Q: How does an antibody grip a surface crowded with glutamates and lysines? Covering a charge costs it some of its water, and a side chain that attracts one neighbor may repel the next. That is the problem posed by this bacterial DUF5678 domain-containing protein.

The target is: MAVGDFMTKEEIYAEFESEWIVLKDPVVENYEVKGGILVSHGKDRDAVYAKMSEIPIPRSIATMYTGKIPKGTAVVI

The starting antibody Fv is: VH: QVQLVQSGAEVKKPGASVKVSCKASGYNFTKHTIHWVRQAPGQRPEWMGWISPIRGRTKYSQKFQDRVNLTRDTSASTVFMELINLRFEDTAIYYCIRGPNYDPWGQGTLVTVSS VL: EIVLTQSPLSLPVTLGQPASISCRSSQDLSYFGGSEMFNWFQQRPGQSPRRLIYKVSNRDSGVPDRFSGSGSGTDFTLRISRVEAEDIGVYYCMQNVRSPPTFGQGTRLEIK

A model of the two together, with the target as the first chain:
């Protein structure tokens, strides 16, 4: 699996353990991301999210985290 | 409408294999996984694995990984579940299900293993 | 793997009365990055399971508003405010937060 490939949510969770994910052109159902084209991934959220600015406008973006986030942790969009 | 239609019921002997088909319609087949879950009499539903149609990638339950094989025919929008070396305890209804949100489920395929 | 334990396993109810089904997870399920996949399914006699509730508390399309889901962490509940005859069947909780996906034992709802 490489950057630029379409990946389903299950593939993303199977391939990347406790990583931040940026997708473009996501497939969304009931306000849930089901997959998308992989733009960036990694353990450093800021580095992964920095790649969002490289996506051409108009753009559709989704982010994911494949690890467990403890309850009470603030997650800001 | 989104629909998953499975092949018909099967009766098998111990040691045989079974291959159940699941034809998808009403959505982009390559953009969603198909999961397989079985439900034996008196038992909770049990996940067996999933297949991603675009590249045929699979993930299997540890319990089934040596006996289950998931494949697909993208041109027919169809996935297949093969279970080998059947045992009496494999008697169950087998469902294909569109992932990741488990909606919809196929109608189920009863596989009966008897001597 | 995550074990889900439902109670009760058999639930006889009178038509028009409320019903409540509990599901306990062996592990704490978080709401972000993984907890979004806690669901309730209804299986009417002779039919495939149907999704009722997704992401703990959201009703699926076409599900009557007498069904509600709630919970967090390890404790989750499905409530039916007024049971109707069409509600007879088996109800399952399910998580797809962590692989492998797992189900509860089922709760059989019957009219007494």
């Amino acid at each position: 699996m490489a950057v630029g490939d379409f990946m389903t949510k299950e593939e993303i969770y199977a391939e990347f353990e406790s990583e931040w994910i940026v997708l473009k052109d996501p497939v969304v159902e009931n306000y849930e991301v089901k997959g998308g084209i992989l733009v960036s991934h990694g353990k450093d959220r800021d580095a992964v999210y920095a790649k969002m600015s490289e996506i051409p406008i108009p753009r559709s973006i989704a982010t994911m985290y494949t690890g467990k986030i403890p309850k009470g942790t603030a997650v800001v969009i | 409408q989104v629909q998953l239609v499975q092949s018909g019921a099967e009766v098998k002997k111990p040691g045989a294999s079974v291959k159940v088909s699941c034809k998808a319609s009403g959505y982009n087949f390559t953009k969603h996984t198909i999961h397989w879950v079985r439900q034996a009499p008196g038992q909770r539903p049990e996940w067996m694995g999933w297949i991603s149609p675009i590249r045929g990638r699979t993930k299997y339950s540890q319990k089934f990984q040596d006996r289950v094989n998931l494949t697909r025919d993208t041109s027919a929008s169809t996935v297949f579940m093969e279970l080998i070396n059947l045992r009496f305890e494999d008697t169950a209804i087998y469902y294909c299900i569109r992932g990741p949100n488990y909606d919809p489920w196929g109608q189920g395929t009863l596989v009966t293993v008897s001597s | 793997e995550i074990v889900l334990t439902q109670s009760p396993l058999s639930l006889p109810v009178t038509l028009g009365q409320p019903a409540s089904i509990s599901c306990r997870s062996s592990q704490d399920l978080s709401y972000f990055g993984g907890s979004e996949m806690f669901n309730w399914f209804q299986q009417r006699p002779g039919q495939s399971p149907r999704r009722l509730i997704y992401k703990v508390s959201n009703r699926d399309s076409g599900v009557p508003d007498r069904f509600s889901g709630s919970g967090s962490g390890t404790d989750f509940t499905l409530r039916i405010s007024r049971v109707e005859a069409e509600d007879i069947g088996v109800y399952y909780c399910m998580q797809n937060v962590r692989s492998p996906p797992t189900f509860g034992q089922g709760t059989r709802l019957e009219i007494k």

A: Each swap has to be read against its immediate neighbors. Structures and binding changes alike are computed predictions here, not measurements. Numbering is sequential along each chain and follows no antibody scheme.

Q: The first step swaps heavy Pro100 to Glu, light Ser30 to Val and light Gly34 to Phe. The proline, in CDR-H3, rests against target Lys9, Lys34 and Glu10. In CDR-L1, the serine grazes the target's Lys68 to Lys71 loop, and the glycine has no steady partner. What happens?

A: Predicted affinity is lower, so the start remains the working design. No reliable pose emerges. Glutamate may sit badly beside target Glu10, but any of the swaps could be responsible.

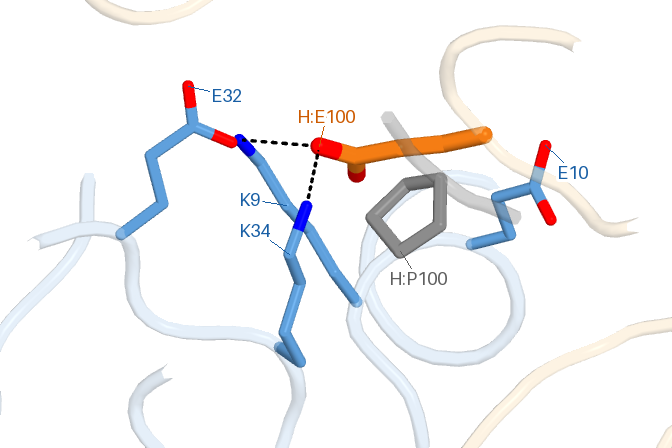
Heavy Pro100 to Glu, with the old side chain gray, the new one orange, and target Lys9, Glu10, Glu32 and Lys34 blue. The close-ups each come from a single predicted structure, whose polar contacts are dashed; the text follows the consensus of the predictions, so the two can differ.

Q: What about heavy Ser52 to Ala, Arg57 to Thr and Gly99 to Ala? In CDR-H2, the serine hydrogen-bonds to target Glu11, while the arginine pairs with target Glu15 and touches Met1. The glycine just brushes target Glu10.

A: This variant has lower predicted affinity and is dropped. Its placement is uncertain, though losing the arginine's salt bridge is a plausible cost.

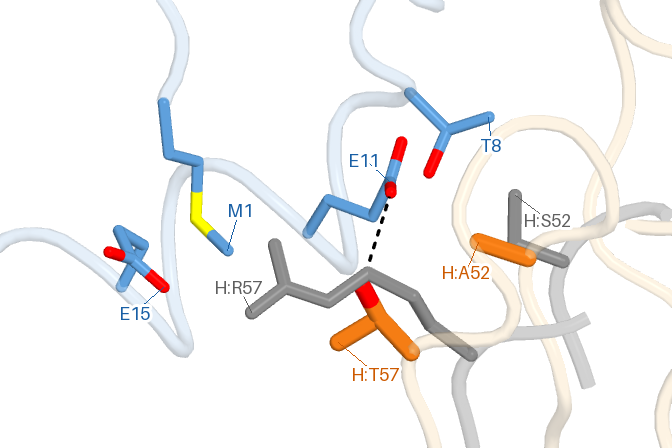
Heavy Arg57 to Thr and Ser52 to Ala, with target Met1, Thr8, Glu11 and Glu15.

Q: Suppose heavy Ser52 to Ala comes with heavy Thr33 to Ser and light Phe32 to Tyr. The CDR-H1 threonine touches target Thr8 and hydrogen-bonds to Glu10, and the phenylalanine lies against target Ile69.

A: Predicted affinity is higher, and all three enter the working design. Heavy Ser33 hydrogen-bonds to both target Thr8 and Glu10. Heavy Ala52 touches target Glu11 without the old bond, and light Tyr32 has no steady contact. The unbranched serine may orient its hydroxyl more freely, although its contribution isn't isolated.

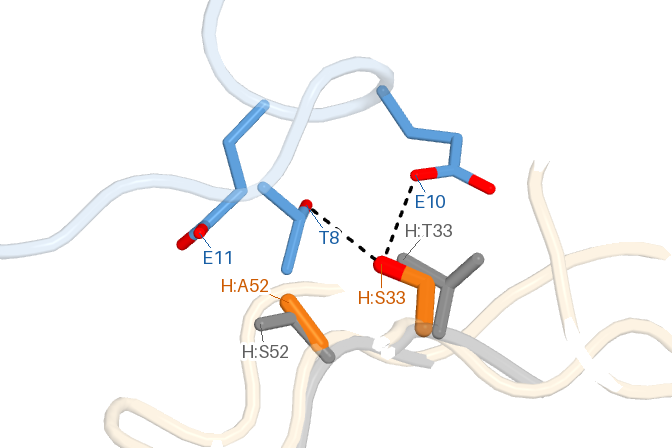
Heavy Thr33 to Ser and Ser52 to Ala, with target Thr8, Glu10 and Glu11.

Q: And heavy Asn28 to Lys with heavy Asn101 to Asp? The former has no regular partner, while the latter, in CDR-H3, hydrogen-bonds to target Glu32 and touches Lys34.

A: The pair gives far lower predicted affinity and is set aside. Without a dependable pose, the contacts can't say which swap matters.

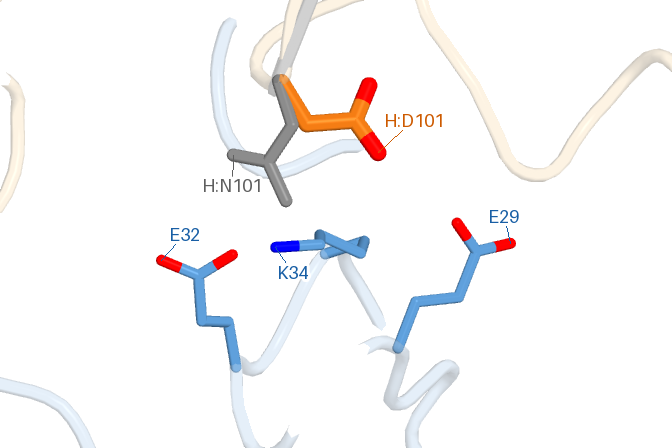
Heavy Asn101 to Asp, overlaid on the earlier pose, with target Glu29, Glu32 and Lys34.

Q: Next come heavy Pro100 to Gly and light Tyr32 to Arg. The proline still meets target Lys9, Glu10 and Lys34, and the tyrosine has no settled contact.

A: Predicted affinity is much lower, and neither is kept. The complex can't be placed reliably. Proline restrains a backbone that both glycine and glutamate would loosen, so loop shape may matter, but neither replacement comes alone.

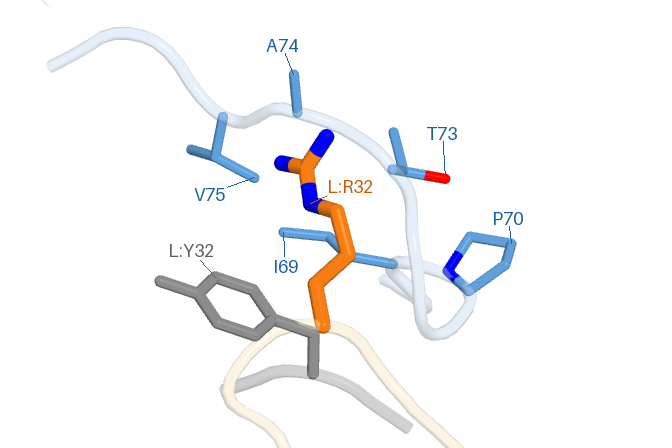
Light Tyr32 to Arg, overlaid on the earlier pose, with target Ile69, Pro70 and Val75.

Q: How about heavy Pro53 to Leu with light Tyr54 to Trp? This proline makes no consistent contact, and the tyrosine, a framework residue, leans on target Asn30.

A: Predicted affinity is probably lower, so the working design stands. The tryptophan reaches target Glu32 as well as Asn30, the leucine finds no partner, and heavy Arg55 gains a salt bridge to target Asp5. These added contacts don't explain a decline.

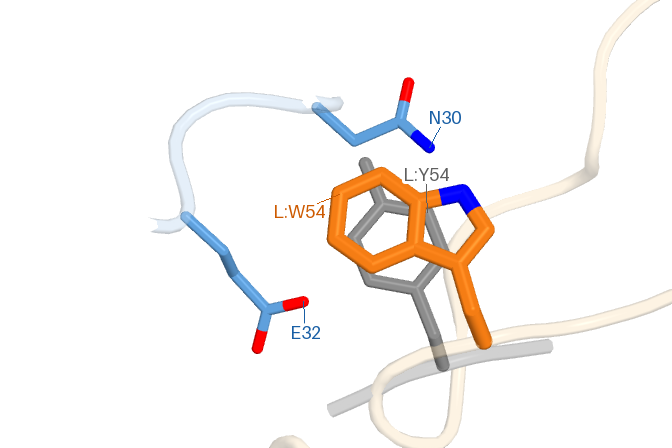
Light Tyr54 to Trp, with target Asn30 and Glu32.

Q: What does heavy Lys31 to His do alone? The lysine, in CDR-H1, lies across target Phe6 and Val27.

A: It gives higher predicted affinity and is carried forward. Histidine touches the same strand residues. A compact, mostly neutral aromatic ring likely suits this hydrophobic patch better than a flexible, charged chain.

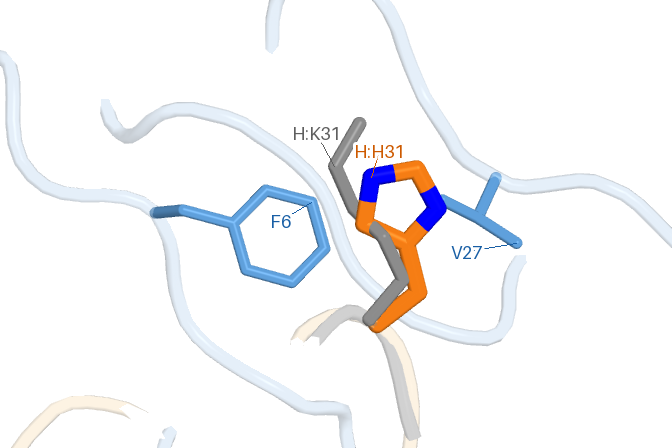
Heavy Lys31 to His, with target Phe6 and Val27.

Q: Now take heavy Arg98 to Tyr and light Tyr32 to Leu. The CDR-H3 arginine pairs with target Glu29. In the current model, the tyrosine touches target Ile69 and Val75, with a backbone hydrogen bond to Ile69.

A: Predicted affinity comes out far lower, and both are discarded. There is no trustworthy pose, but depriving target Glu29 of its positive partner could contribute.

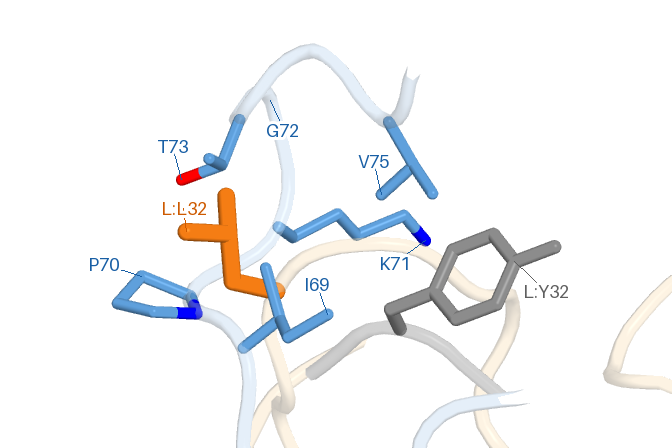
Light Tyr32 to Leu, overlaid on the earlier pose, with target Ile69, Pro70, Lys71 and Val75.

Q: What of heavy His35 to Lys, light Ser30 to Glu and light Lys55 to His? The histidine hydrogen-bonds to target Glu10, the serine skims target Pro70 and Lys71, and the CDR-L2 lysine forms a salt bridge with target Glu32.

A: Far lower predicted affinity rules this set out. The binding geometry is unresolved, though disturbing the partners of target Glu10 and Glu32 together may be costly.

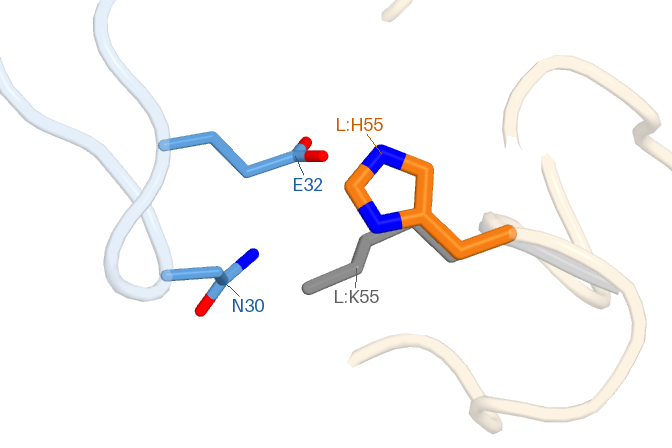
Light Lys55 to His, overlaid on the earlier pose, with target Asn30 and Glu32.

Q: This step pairs heavy Asn101 to Asp with light Tyr31 to Asp. The asparagine now hydrogen-bonds to target Lys34, and the CDR-L1 tyrosine rests on target Lys68.

A: Predicted affinity is higher, and both join the working design. Heavy Asp101 forms a salt bridge with target Lys34, despite sitting near Glu29. Light Asp31 touches target Lys68 and bonds backbone to backbone with Ile69. Placing acids beside lysines plausibly helps, though the credit can't be divided. The earlier loss with heavy Asp101 may therefore reflect heavy Lys28 or that particular combination.

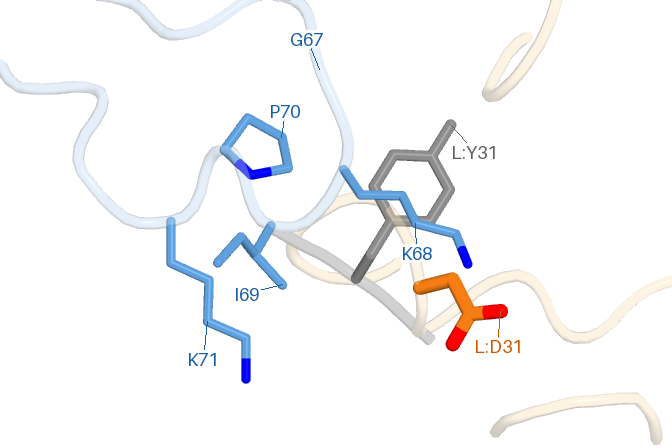
Light Tyr31 to Asp, with the target loop from Gly67 to Lys71.

Q: In CDR-H1, what about heavy Thr30 to Leu and His32 to Ser? The threonine only grazes target Phe6 and Thr8, while the histidine sits against target Lys34.

A: Together they bring higher predicted affinity, and both stay. The leucine scarcely reaches target Phe6, and the serine brushes target Thr8 and Lys34. Elsewhere, light Lys55 trades contact with target Glu32 for a bond to target Tyr31's backbone, and light Glu36 no longer crowds target Glu32. However, heavy Arg98 nears target Lys34, and heavy Arg55 loses a bridge to target Asp5. The interface may settle more comfortably overall, but these mixed changes give no clear cause.

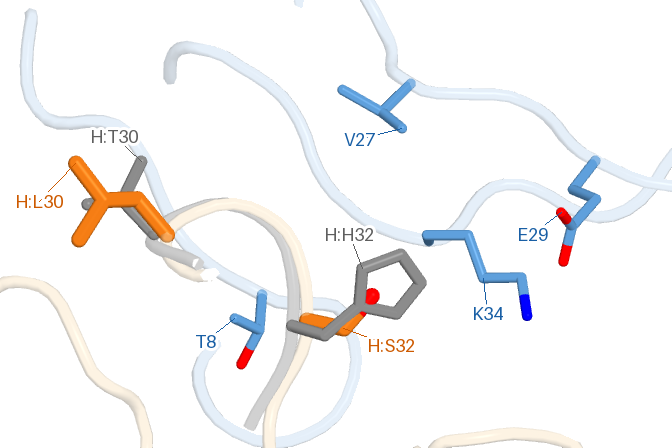
Heavy His32 to Ser and Thr30 to Leu, with target Thr8, Val27, Glu29 and Lys34.

Q: Then heavy Ser32 to Asp with heavy Arg55 to Trp? The serine has only those faint contacts. The CDR-H2 arginine pairs with target Glu11 and hydrogen-bonds to the backbone of target Phe6.

A: Predicted affinity is much lower, so neither is adopted. The aspartate bridges to target Lys34, and the tryptophan keeps the backbone bond and touches target Asp5. Heavy Arg57 switches from target Glu15 to Glu11, and heavy Ser33 loses its packing against target Thr8. One arginine may be too little for this acidic helix, although the aspartate could also be at fault.

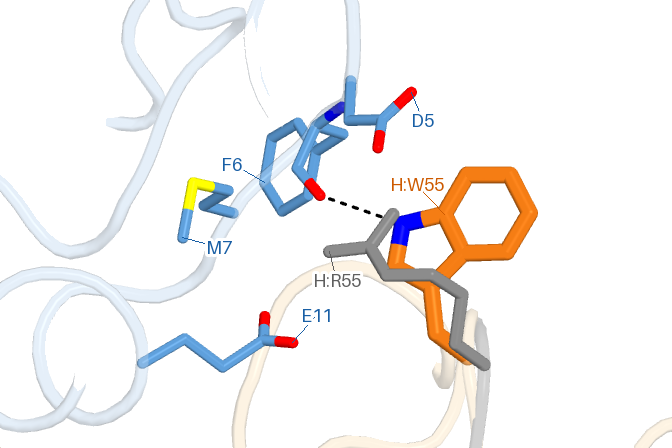
Heavy Arg55 to Trp, with target Asp5, Phe6, Met7 and Glu11.

Q: What if the swaps are heavy Arg55 to Ser and Arg57 to Ser, at the partners of target Glu11 and Glu15?

A: The result is lower predicted affinity, and the arginines remain. Both serines hydrogen-bond to target Glu11, and heavy Ser55 touches target Met1. Short, neutral side chains apparently can't make up for the salt bridges and the bond to target Phe6.

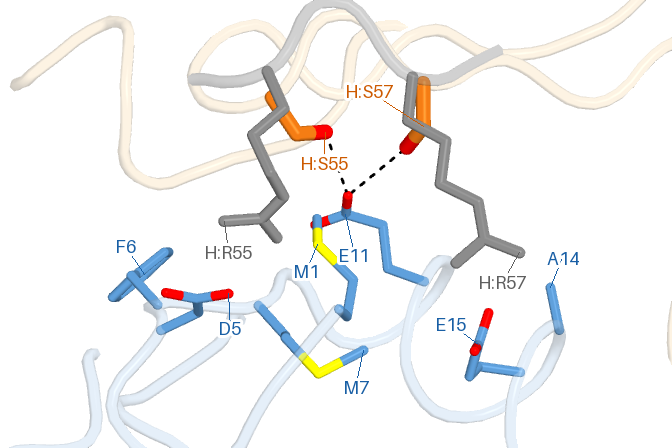
Heavy Arg55 to Ser and Arg57 to Ser, with target Met1, Phe6, Glu11 and Glu15.

Q: How does heavy His35 to Lys fare by itself? The histidine lies against target Glu10 and hydrogen-bonds to it.

A: Predicted affinity is far lower, so histidine stays. Lysine does form a salt bridge with target Glu10, but packing is lost between heavy Ser33 and target Thr8, and between light Met37 and target Glu32. Light Lys55 also loses its backbone bond. The ring's shape seems to support a fit that charge alone can't supply.

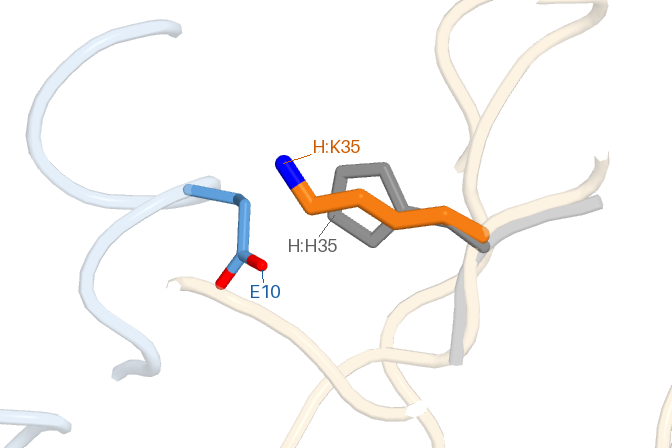
Heavy His35 to Lys, with target Glu10.

Q: Consider heavy Ser32 to Tyr and Asp101 to Tyr. The serine skims target Thr8 and Lys34, and the aspartate pairs with that lysine near target Glu29.

A: With much lower predicted affinity, this pair is left behind. Heavy Tyr32 touches target Val27 and Lys34, while heavy Tyr101 hydrogen-bonds to target Lys9 and Glu32. Yet the bridge to target Lys34 disappears, as do light Met37's contact and light Lys55's backbone bond. Lost charge pairing, added bulk or both may outweigh the gains.

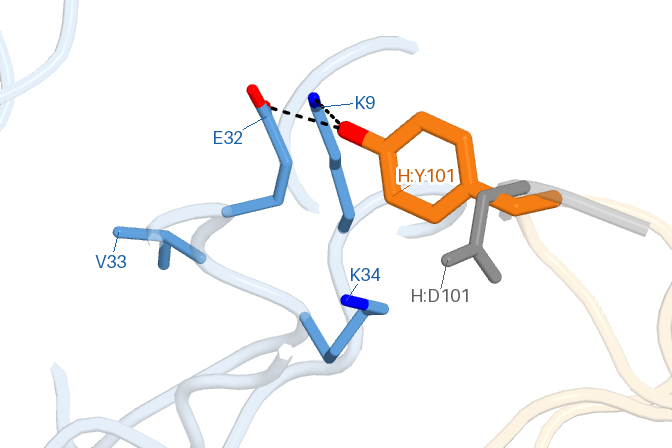
Heavy Asp101 to Tyr, with target Lys9, Glu32, Val33 and Lys34.

Q: And heavy Arg57 to Phe alone, where the arginine pairs with target Glu15?

A: Predicted affinity is far lower, leaving the working design unchanged. The ring lies against target Glu15 but can't balance its charge, and heavy Arg55 loses its bond to target Phe6. Together with the threonine and serine variants, this suggests the position needs a long, positive side chain.

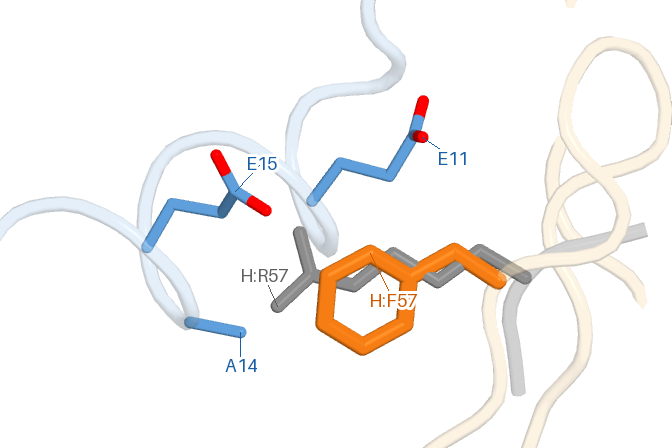
Heavy Arg57 to Phe, with target Glu11, Ala14 and Glu15.

Q: Which design is best overall?

A: It carries heavy Leu30, His31, Ser32, Ser33, Ala52 and Asp101, with light Asp31 and Tyr32. Its predicted affinity is far higher than the start's, and its interface is modelled with confidence.

Its sequence is: VH: QVQLVQSGAEVKKPGASVKVSCKASGYNFLHSSIHWVRQAPGQRPEWMGWIAPIRGRTKYSQKFQDRVNLTRDTSASTVFMELINLRFEDTAIYYCIRGPDYDPWGQGTLVTVSS VL: EIVLTQSPLSLPVTLGQPASISCRSSQDLSDYGGSEMFNWFQQRPGQSPRRLIYKVSNRDSGVPDRFSGSGSGTDFTLRISRVEAEDIGVYYCMQNVRSPPTFGQGTRLEIK

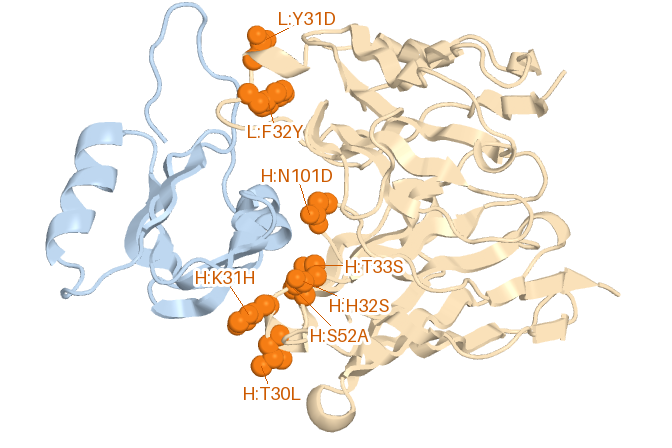
The whole final complex, with the target pale blue, the binder pale orange and side chains that differ from the start as orange spheres.

Q: So what does this target want from a binder?

A: Along the target's acidic helix, the predictions favor heavy Ser33 and His35 hydrogen-bonding to Glu10, heavy Arg55 and Arg57 pairing with Glu11 and Glu15, and the unvaried heavy Trp50 lying alongside. Over the strands, they favor heavy His31's ring on target Phe6 and Val27, a small residue at heavy position 32, a rigid heavy Pro100, and heavy Arg98 and Asp101 opposite target Glu29 and Lys34. Light Asp31 supplies an acid that pairs with target Lys68 in the final model. Several of these preferences rest on combined swaps.

The predictions argue against neutralizing the interface arginines, replacing heavy Pro100, putting bulky rings at both heavy positions 32 and 101, or trading heavy His35 for lysine. Even a new salt bridge can accompany lower predicted affinity when the contacts around it are lost.